The starting design was a nanobody modelled against the phosphocarrier protein HPr from Chlamydiia, sitting with its CDRs and one framework face against a mostly helical patch of the target.

Target sequence: MKENSNQKKTCPSQARAYFVVQNDRGIHTRPATEIVRLASQFKCDLRLNYRKIEVNARSILGILMLEAGKGARILVKAKGDDAEEAILAMKKLASEQFHIKY

Starting nanobody: EVQLVESGGGLVQAGGSLRLFCAASGFTISNSLMAWLRQAPGKRREWVALIEAGGDTEYADSVKDRFTISRDNAKNTVSLQMNSLKPEDTAIYFCARVDSSYRILWGQGTQVTVSS

Here is the predicted structure of the unmutated complex.
Amino acid sequence: MKENSNQKKTCPSQARAYFVVQNDRGIHTRPATEIVRLASQFKCDLRLNYRKIEVNARSILGILMLEAGKGARILVKAKGDDAEEAILAMKKLASEQFHIKY
Amino acid sequence: EVQLVESGGGLVQAGGSLRLFCAASGFTISNSLMAWLRQAPGKRREWVALIEAGGDTEYADSVKDRFTISRDNAKNTVSLQMNSLKPEDTAIYFCARVDSSYRILWGQGTQVTVSS
């Protein structure tokens, strides 16, 4: 057929948003694991930024190096076709305290 | 069926205001992260406002201080108050919900056109 439904722009989407760490013990190994699992659902490049440190959201060790405690505002940066979806999903995961019950 | 239906779009002059509504059916929004996104002609869809289940909000820099997202859990609706509209705000506006599996449910969109 003549119509091509794949006429998308080639520039990847960029999106960013903050989440606030609500976990009493901050982003320790369990929350970091949940972040990595969520990142694997998306294709975009996902970065977390806190106090001038930027790390790959697919790296548990990188995430732990943020040393983010309760109340930390973490900037999530996404670049790629599913960047907006990843941002929304990350916001939701954080609002659920990364599935950690206290 | 589970769906989101947007309404309230239309044509407005620059500097004007418009209020969008999003009605949810087949689920309750009280535990959901809800968002508004927009897609301008020839551009990719971008988020503009979100509201968490607990009521905390966040806005894209381009709309901060002009747009206000609200939720009404009793009516199962989300709204977007858009003030000081600019031609650059012309877009199809979509309501979205993030579910427990972190999948996005999209509405059909409503057109907003801001003329100079």

Numbering is sequential along each chain, with no antibody scheme applied. All structures and binding outcomes here were computed, not measured in an experiment.

The binder's Leu33, Ala35, Leu37, Leu50, Val98 and Ile104 lay along the target helix carrying Glu84, Glu85, Leu88, Lys91 and Lys92. In CDR2, Glu52 rested on target Ser95 and Glu58 formed a salt bridge with Lys91, while CDR3's Tyr102 reached toward target Leu38 and His99. Framework residues Arg44, Trp47 and Trp106 met target Ser13, Ala17 and Glu85, respectively. Each mutant was compared with the template, meaning the best design up to that point.

E58A/D99V/S101G ranked far lower, and the model could no longer place the nanobody with confidence. Binder Asp99 and Ser101 had only grazed target Lys92 and Gln41. Losing Glu58's salt bridge to Lys91 is the natural suspect, although three simultaneous swaps cannot establish that.

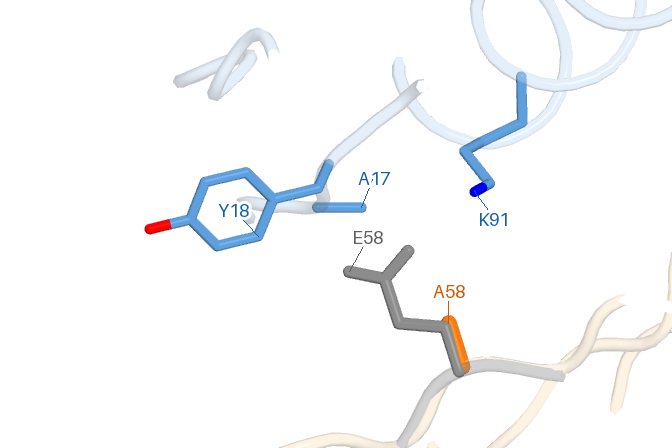
Close-up of E58A near target Ala17, Tyr18 and Lys91, with the old side chain gray, the new one orange and target residues blue. The close-ups each come from a single predicted structure, whose polar contacts are dashed; the text counts only contacts that most of the models share.

With Y102L, computed binding went down sharply and no reliable pose remained. The tyrosine had packed against target Leu38, Ala89, Lys92, Leu93 and His99 while hydrogen bonding to Glu96 and His99. Leucine is hydrophobic too, but it probably lacked the reach, and its side chain cannot form hydrogen bonds.

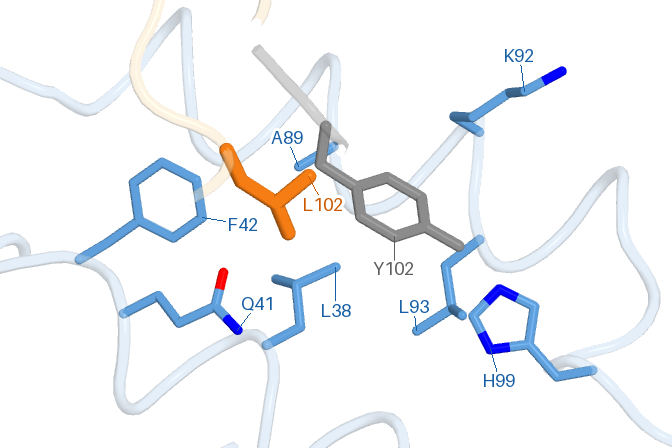
Y102L among target Leu38, Ala89, Lys92, Leu93 and His99.

L33S/D99F/I104V was predicted to diminish binding severely, leaving the pose uncertain. Binder Leu33 had rested on target Lys91 and Lys92, and Ile104 on Glu85 and Leu88. Shrinking both plausibly removed nonpolar cover from the helix, though the bulky phenylalanine at 99 may also have mattered.

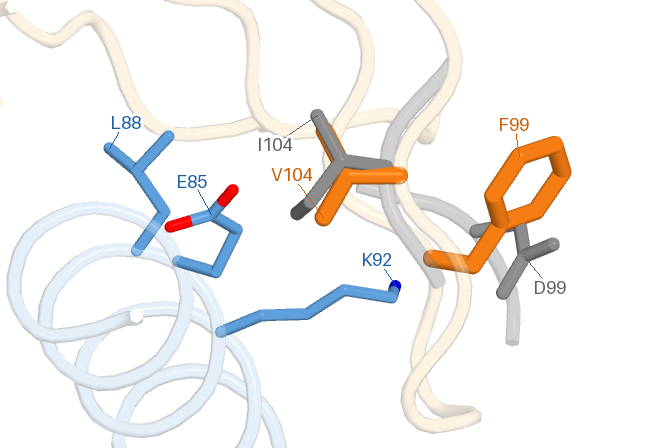
I104V and D99F beside target Glu85, Leu88 and Lys92.

L50I made the modelled interaction stronger and became the template. In this CDR2 position, leucine had packed only on target Lys91, whereas isoleucine also touched Leu88. Branching closer to the backbone apparently suited the space between them. Elsewhere, binder Arg44 gained a hydrogen bond to the backbone of target Cys11.

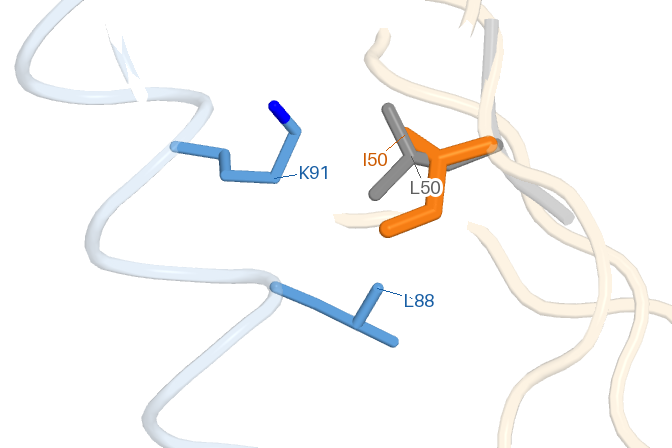
L50I next to target Leu88 and Lys91.

V98I/D99T/Y102I ranked far below the new template and gave no trustworthy pose. Binder Val98 had fitted against target Leu88 and Lys92, so a larger residue might have crowded them. However, removing the ring and hydroxyl of Tyr102 could have been enough by itself.

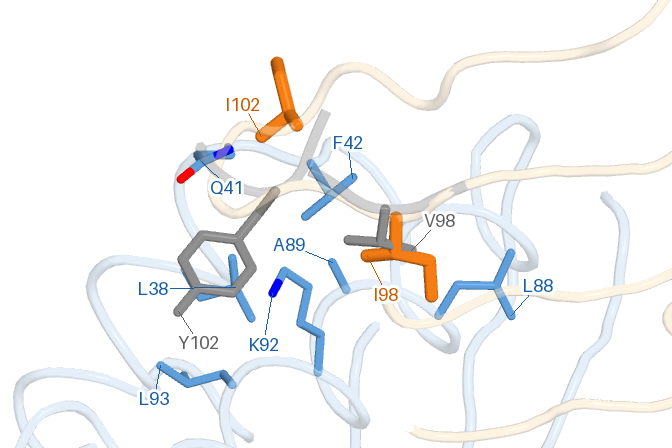
Y102I and V98I with target Leu38, Leu88, Ala89 and Lys92.

The modelled interaction also became much weaker with S100L/Y102W/I104L, whose placement was unresolved. Binder Ser100 had merely brushed target Lys92, and Ile104 had packed on Glu85. Tryptophan kept position 102 aromatic, but its larger ring may not have matched tyrosine's packing or hydrogen bond geometry. The other swaps cloud that reading.

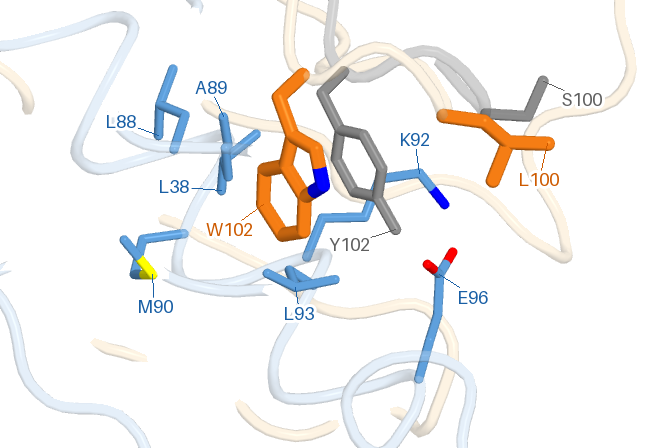
Y102W and S100L near target Leu38, Lys92, Leu93 and Glu96.

For A35F/Y102I/I104A, computed binding fell steeply, with no convincing complex. The binder's small Ala35 had sat directly against target Leu88, where phenylalanine may have been too big. The mutant also gave up the tyrosine and most of the side chain that had covered target Glu85.

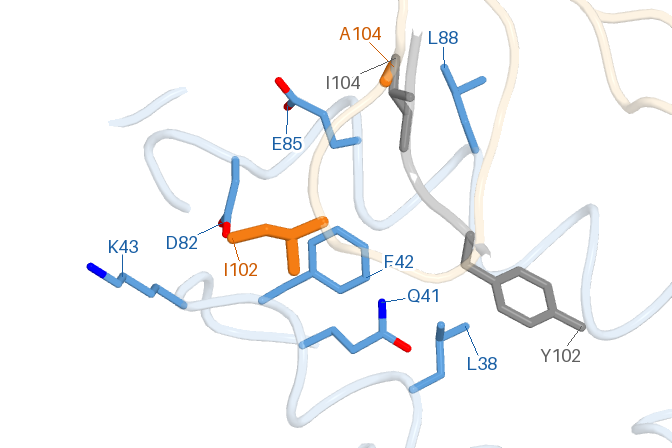
Y102I and I104A with target Leu38, Phe42, Glu85 and Leu88.

L33A/E58N/Y102F ranked much lower and lacked a dependable pose. In this template, binder Leu33 covered target Leu88, Lys91 and Lys92, and Glu58 held both Lys91 and the Tyr18 backbone. Trimming the leucine, neutralizing the glutamate and removing the tyrosine hydroxyl all at once left their separate costs unknown.

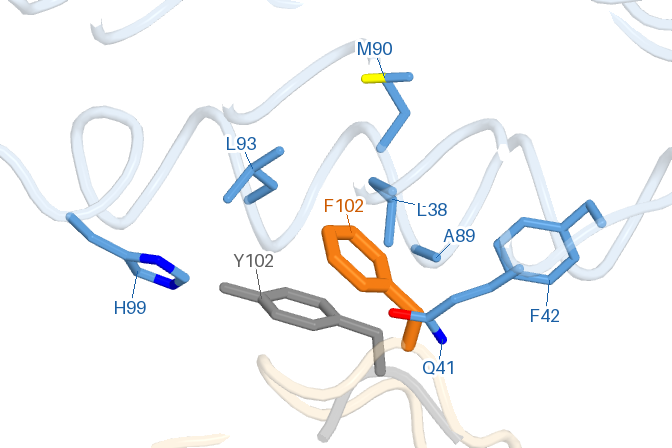
Y102F among target Leu38, Ala89, Leu93 and His99.

I50Y/S100W/Y102F was predicted to diminish binding greatly, again without a settled pose. It put large rings in place of binder Ile50, which had packed on target Leu88 and Lys91, and Ser100, at the edge near Lys92. Crowding and the missing hydroxyl at 102 are both reasonable explanations.

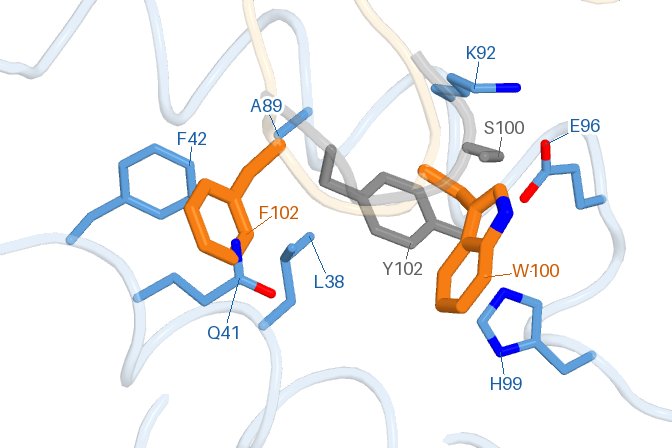
Y102F and S100W near target Leu38, Lys92, Glu96 and His99.

E58L sent computed binding far down, and the model found no secure placement. Leucine's side chain could supply neither the salt bridge to target Lys91 nor the hydrogen bond to the Tyr18 backbone. Because this swap came alone, it suggests that the site needed the carboxylate more than nonpolar bulk.

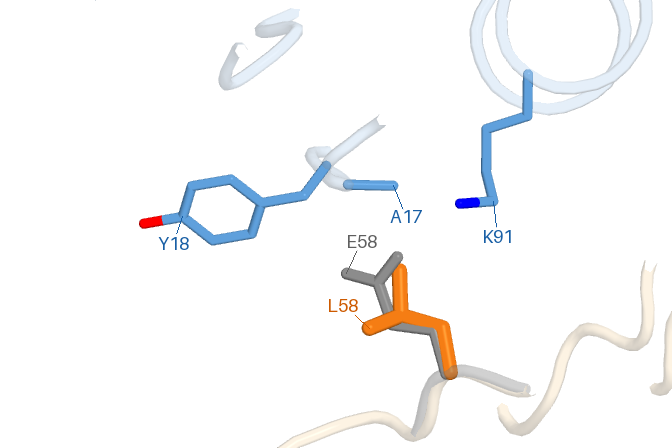
E58L facing target Ala17, Tyr18 and Lys91.

I29F/M34D/E52N ranked higher and took over as the template, retaining Ile50. Neither CDR1 position, 29 or 34, touched the target consistently before or after. Binder Glu52 had formed a salt bridge with target Lys91, whereas Asn52 only skimmed Ser95. In the framework, Arg44 shifted from target Ser13 to Gln14, and Arg45 gained packing and a salt bridge with Glu84. The swapped residues' own contacts do not explain the gain. A subtle reseating might, but no single swap can be credited.

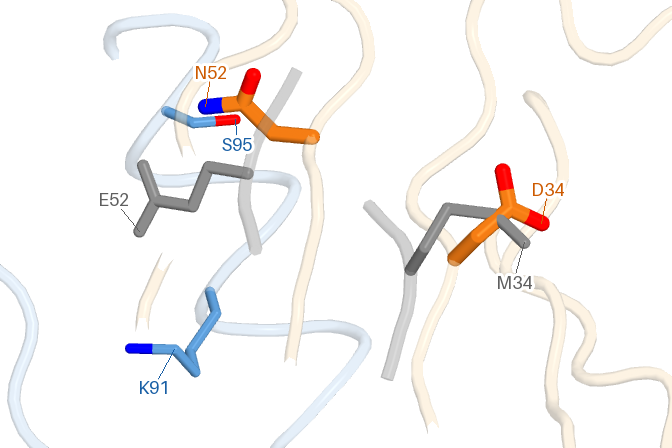
E52N and M34D, with target Lys91 and Ser95 drawn.

I50L/E58S/R103D made the modelled interaction far weaker and the pose unreliable. Binder Arg103 had no lasting target contact. The mutant undid the favorable isoleucine and removed Glu58's partnership with target Lys91. Since Leu50 had supported a pose before, the lost salt bridge seems the likelier cause, though the charge reversal at 103 could have contributed.

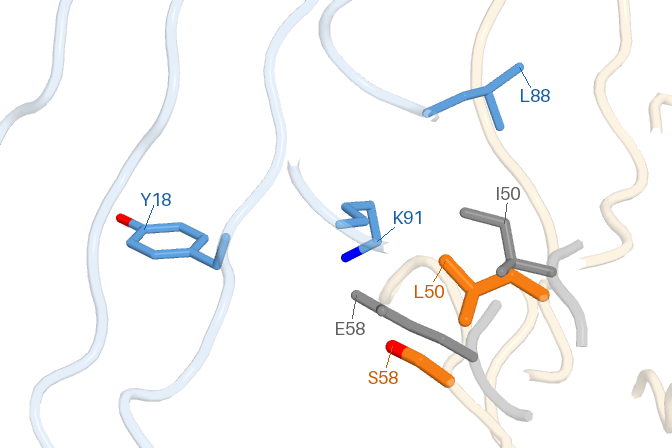
I50L and E58S beside target Tyr18, Leu88 and Lys91.

S100N left computed binding essentially unchanged, so the template kept its serine. Asparagine turned a glancing contact with target Lys92 into a hydrogen bond. At the rim of an interface, such a bond may do little more than replace one with water.

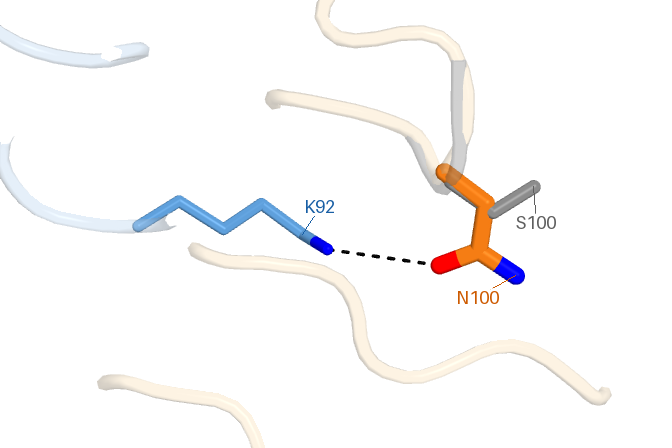
S100N next to target Lys92.

Y102T ranked far lower, with no credible pose. Threonine has a hydroxyl but holds it close to the backbone, presumably too far from target Glu96 and His99. It also offers little to replace the ring's packing on Leu38 and Leu93.

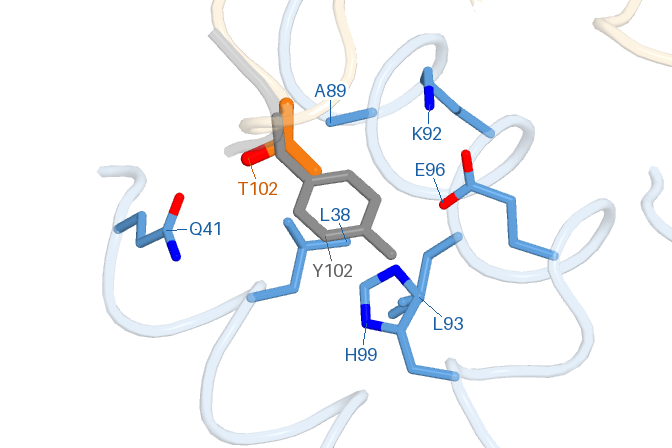
Y102T with target Leu38, Leu93, Glu96 and His99.

Y102V was likewise predicted to diminish binding drastically, and its placement was uncertain. Valine is about threonine's size but nonpolar. Together with leucine, these results suggest that a smaller side chain of either character could not span the site from target Leu38 to His99.

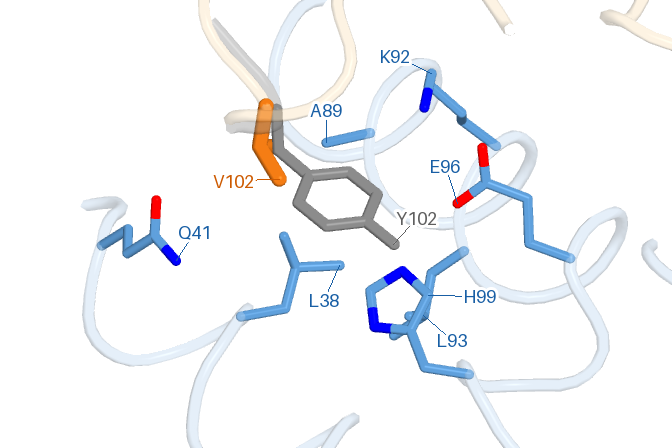
Y102V among target Leu38, Ala89, Leu93 and His99.

With F29I/I50L/N52E, computed binding went down, although a pose survived. These reversions left Asp34 as the only difference from the start. Binder Leu50 kept target Lys91 but lost Leu88, Glu52 packed on Ser95, and position 29 still made no steady contact. Binder Trp106 also lost its packing on target Glu84. This fits the earlier advantage of Ile50 without isolating it.

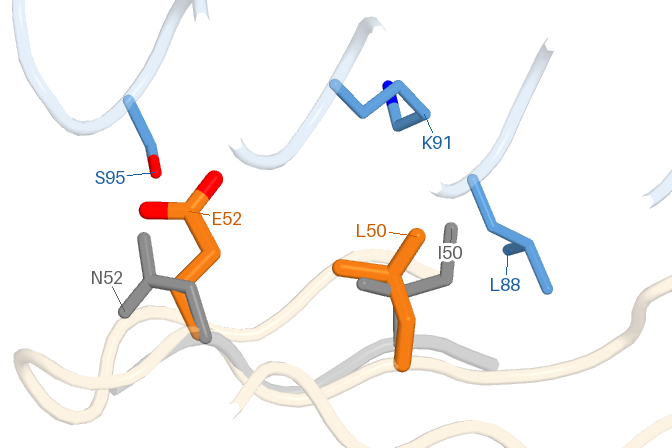
I50L and N52E near target Leu88, Lys91 and Ser95.

L33D made the modelled interaction much weaker and moved the nanobody to a different pose. Leucine had packed on target Lys91 and Lys92, whereas aspartate only grazed target Arg58, Ser59, Ile60 and Leu61. An acid beside two lysines might look attractive, but the leucine was probably using their nonpolar stems, which a short charged group covers poorly.

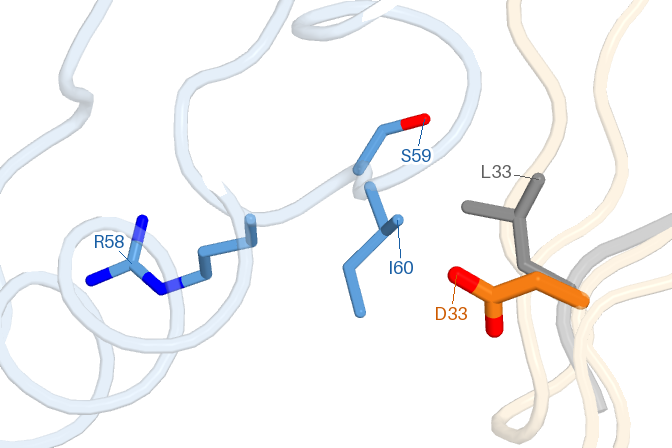
L33D with target Arg58, Ser59 and Ile60.

N31H/A96M/V98N ranked far lower and could not be positioned reliably. Binder Asn31 had hydrogen bonded to target Lys92 through its backbone, which histidine could in principle still do. Ala96 had lightly touched Leu88, and Val98 had packed on Leu88 and Lys92. Extra bulk at 96 or a polar amide at 98 may have disrupted that hydrophobic contact.

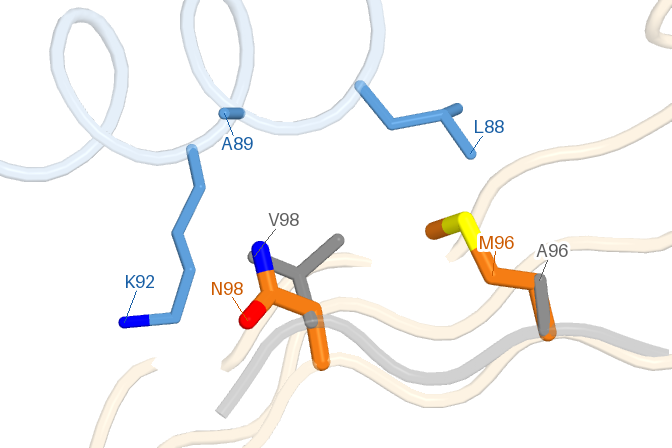
V98N and A96M beside target Leu88, Ala89 and Lys92.

S32H ranked about level with the template and was not carried forward. Both serine and histidine made only marginal contact with target Lys92, so this CDR1 position seemed to have room for a ring but nothing to gain from it.

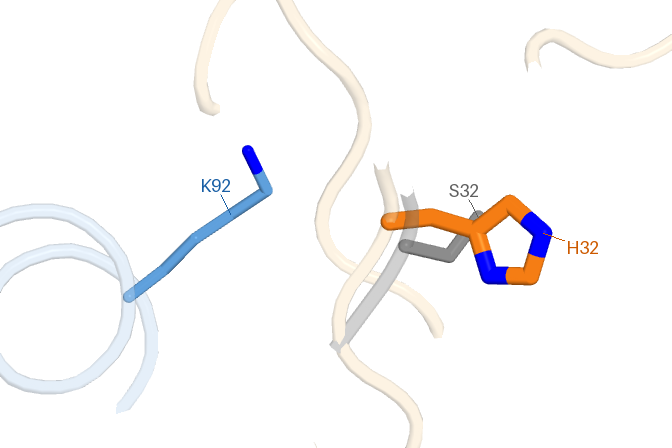
S32H near target Lys92.

The best design overall therefore carried I29F/M34D/L50I/E52N. It ranked far higher than the start, and its predicted interface was moderately confident.

Final nanobody: EVQLVESGGGLVQAGGSLRLFCAASGFTFSNSLDAWLRQAPGKRREWVAIINAGGDTEYADSVKDRFTISRDNAKNTVSLQMNSLKPEDTAIYFCARVDSSYRILWGQGTQVTVSS

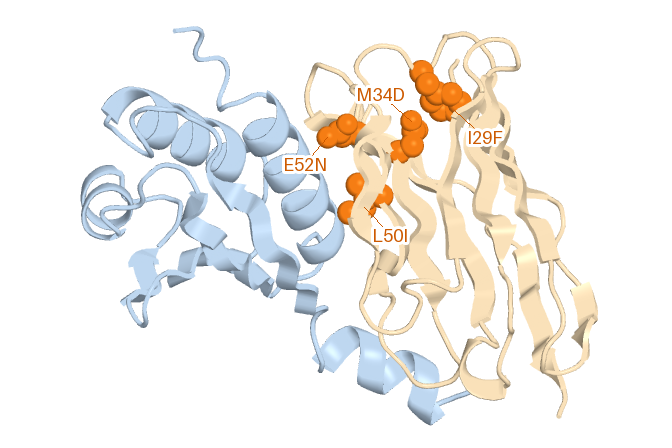
The whole final complex, with the target pale blue, the binder pale orange and side chains that differ from the start as orange spheres.

For this target, the predictions favored nonpolar cover over Leu88 and the stems of Lys91 and Lys92, supplied by binder Leu33, Ala35, Ile50 and Val98. They favored tyrosine at 102, packing among target Leu38, Ala89 and Leu93 and hydrogen bonding to Glu96 and His99, and glutamate at 58 to pair with Lys91. The target's acidic Glu84 and Glu85 were met by binder Arg45, Ile104 and Trp106, while Phe29, Asp34 and Asn52 were supported only as a set.

The clearest things to avoid were a smaller residue at 102, leucine in place of the acid at 58, and aspartate at 33. Added bulk at 35, 50 or 96 also looked risky, though it was only tried in combinations. At the rim, His32 and Asn100 were tolerated but brought no predicted gain in binding.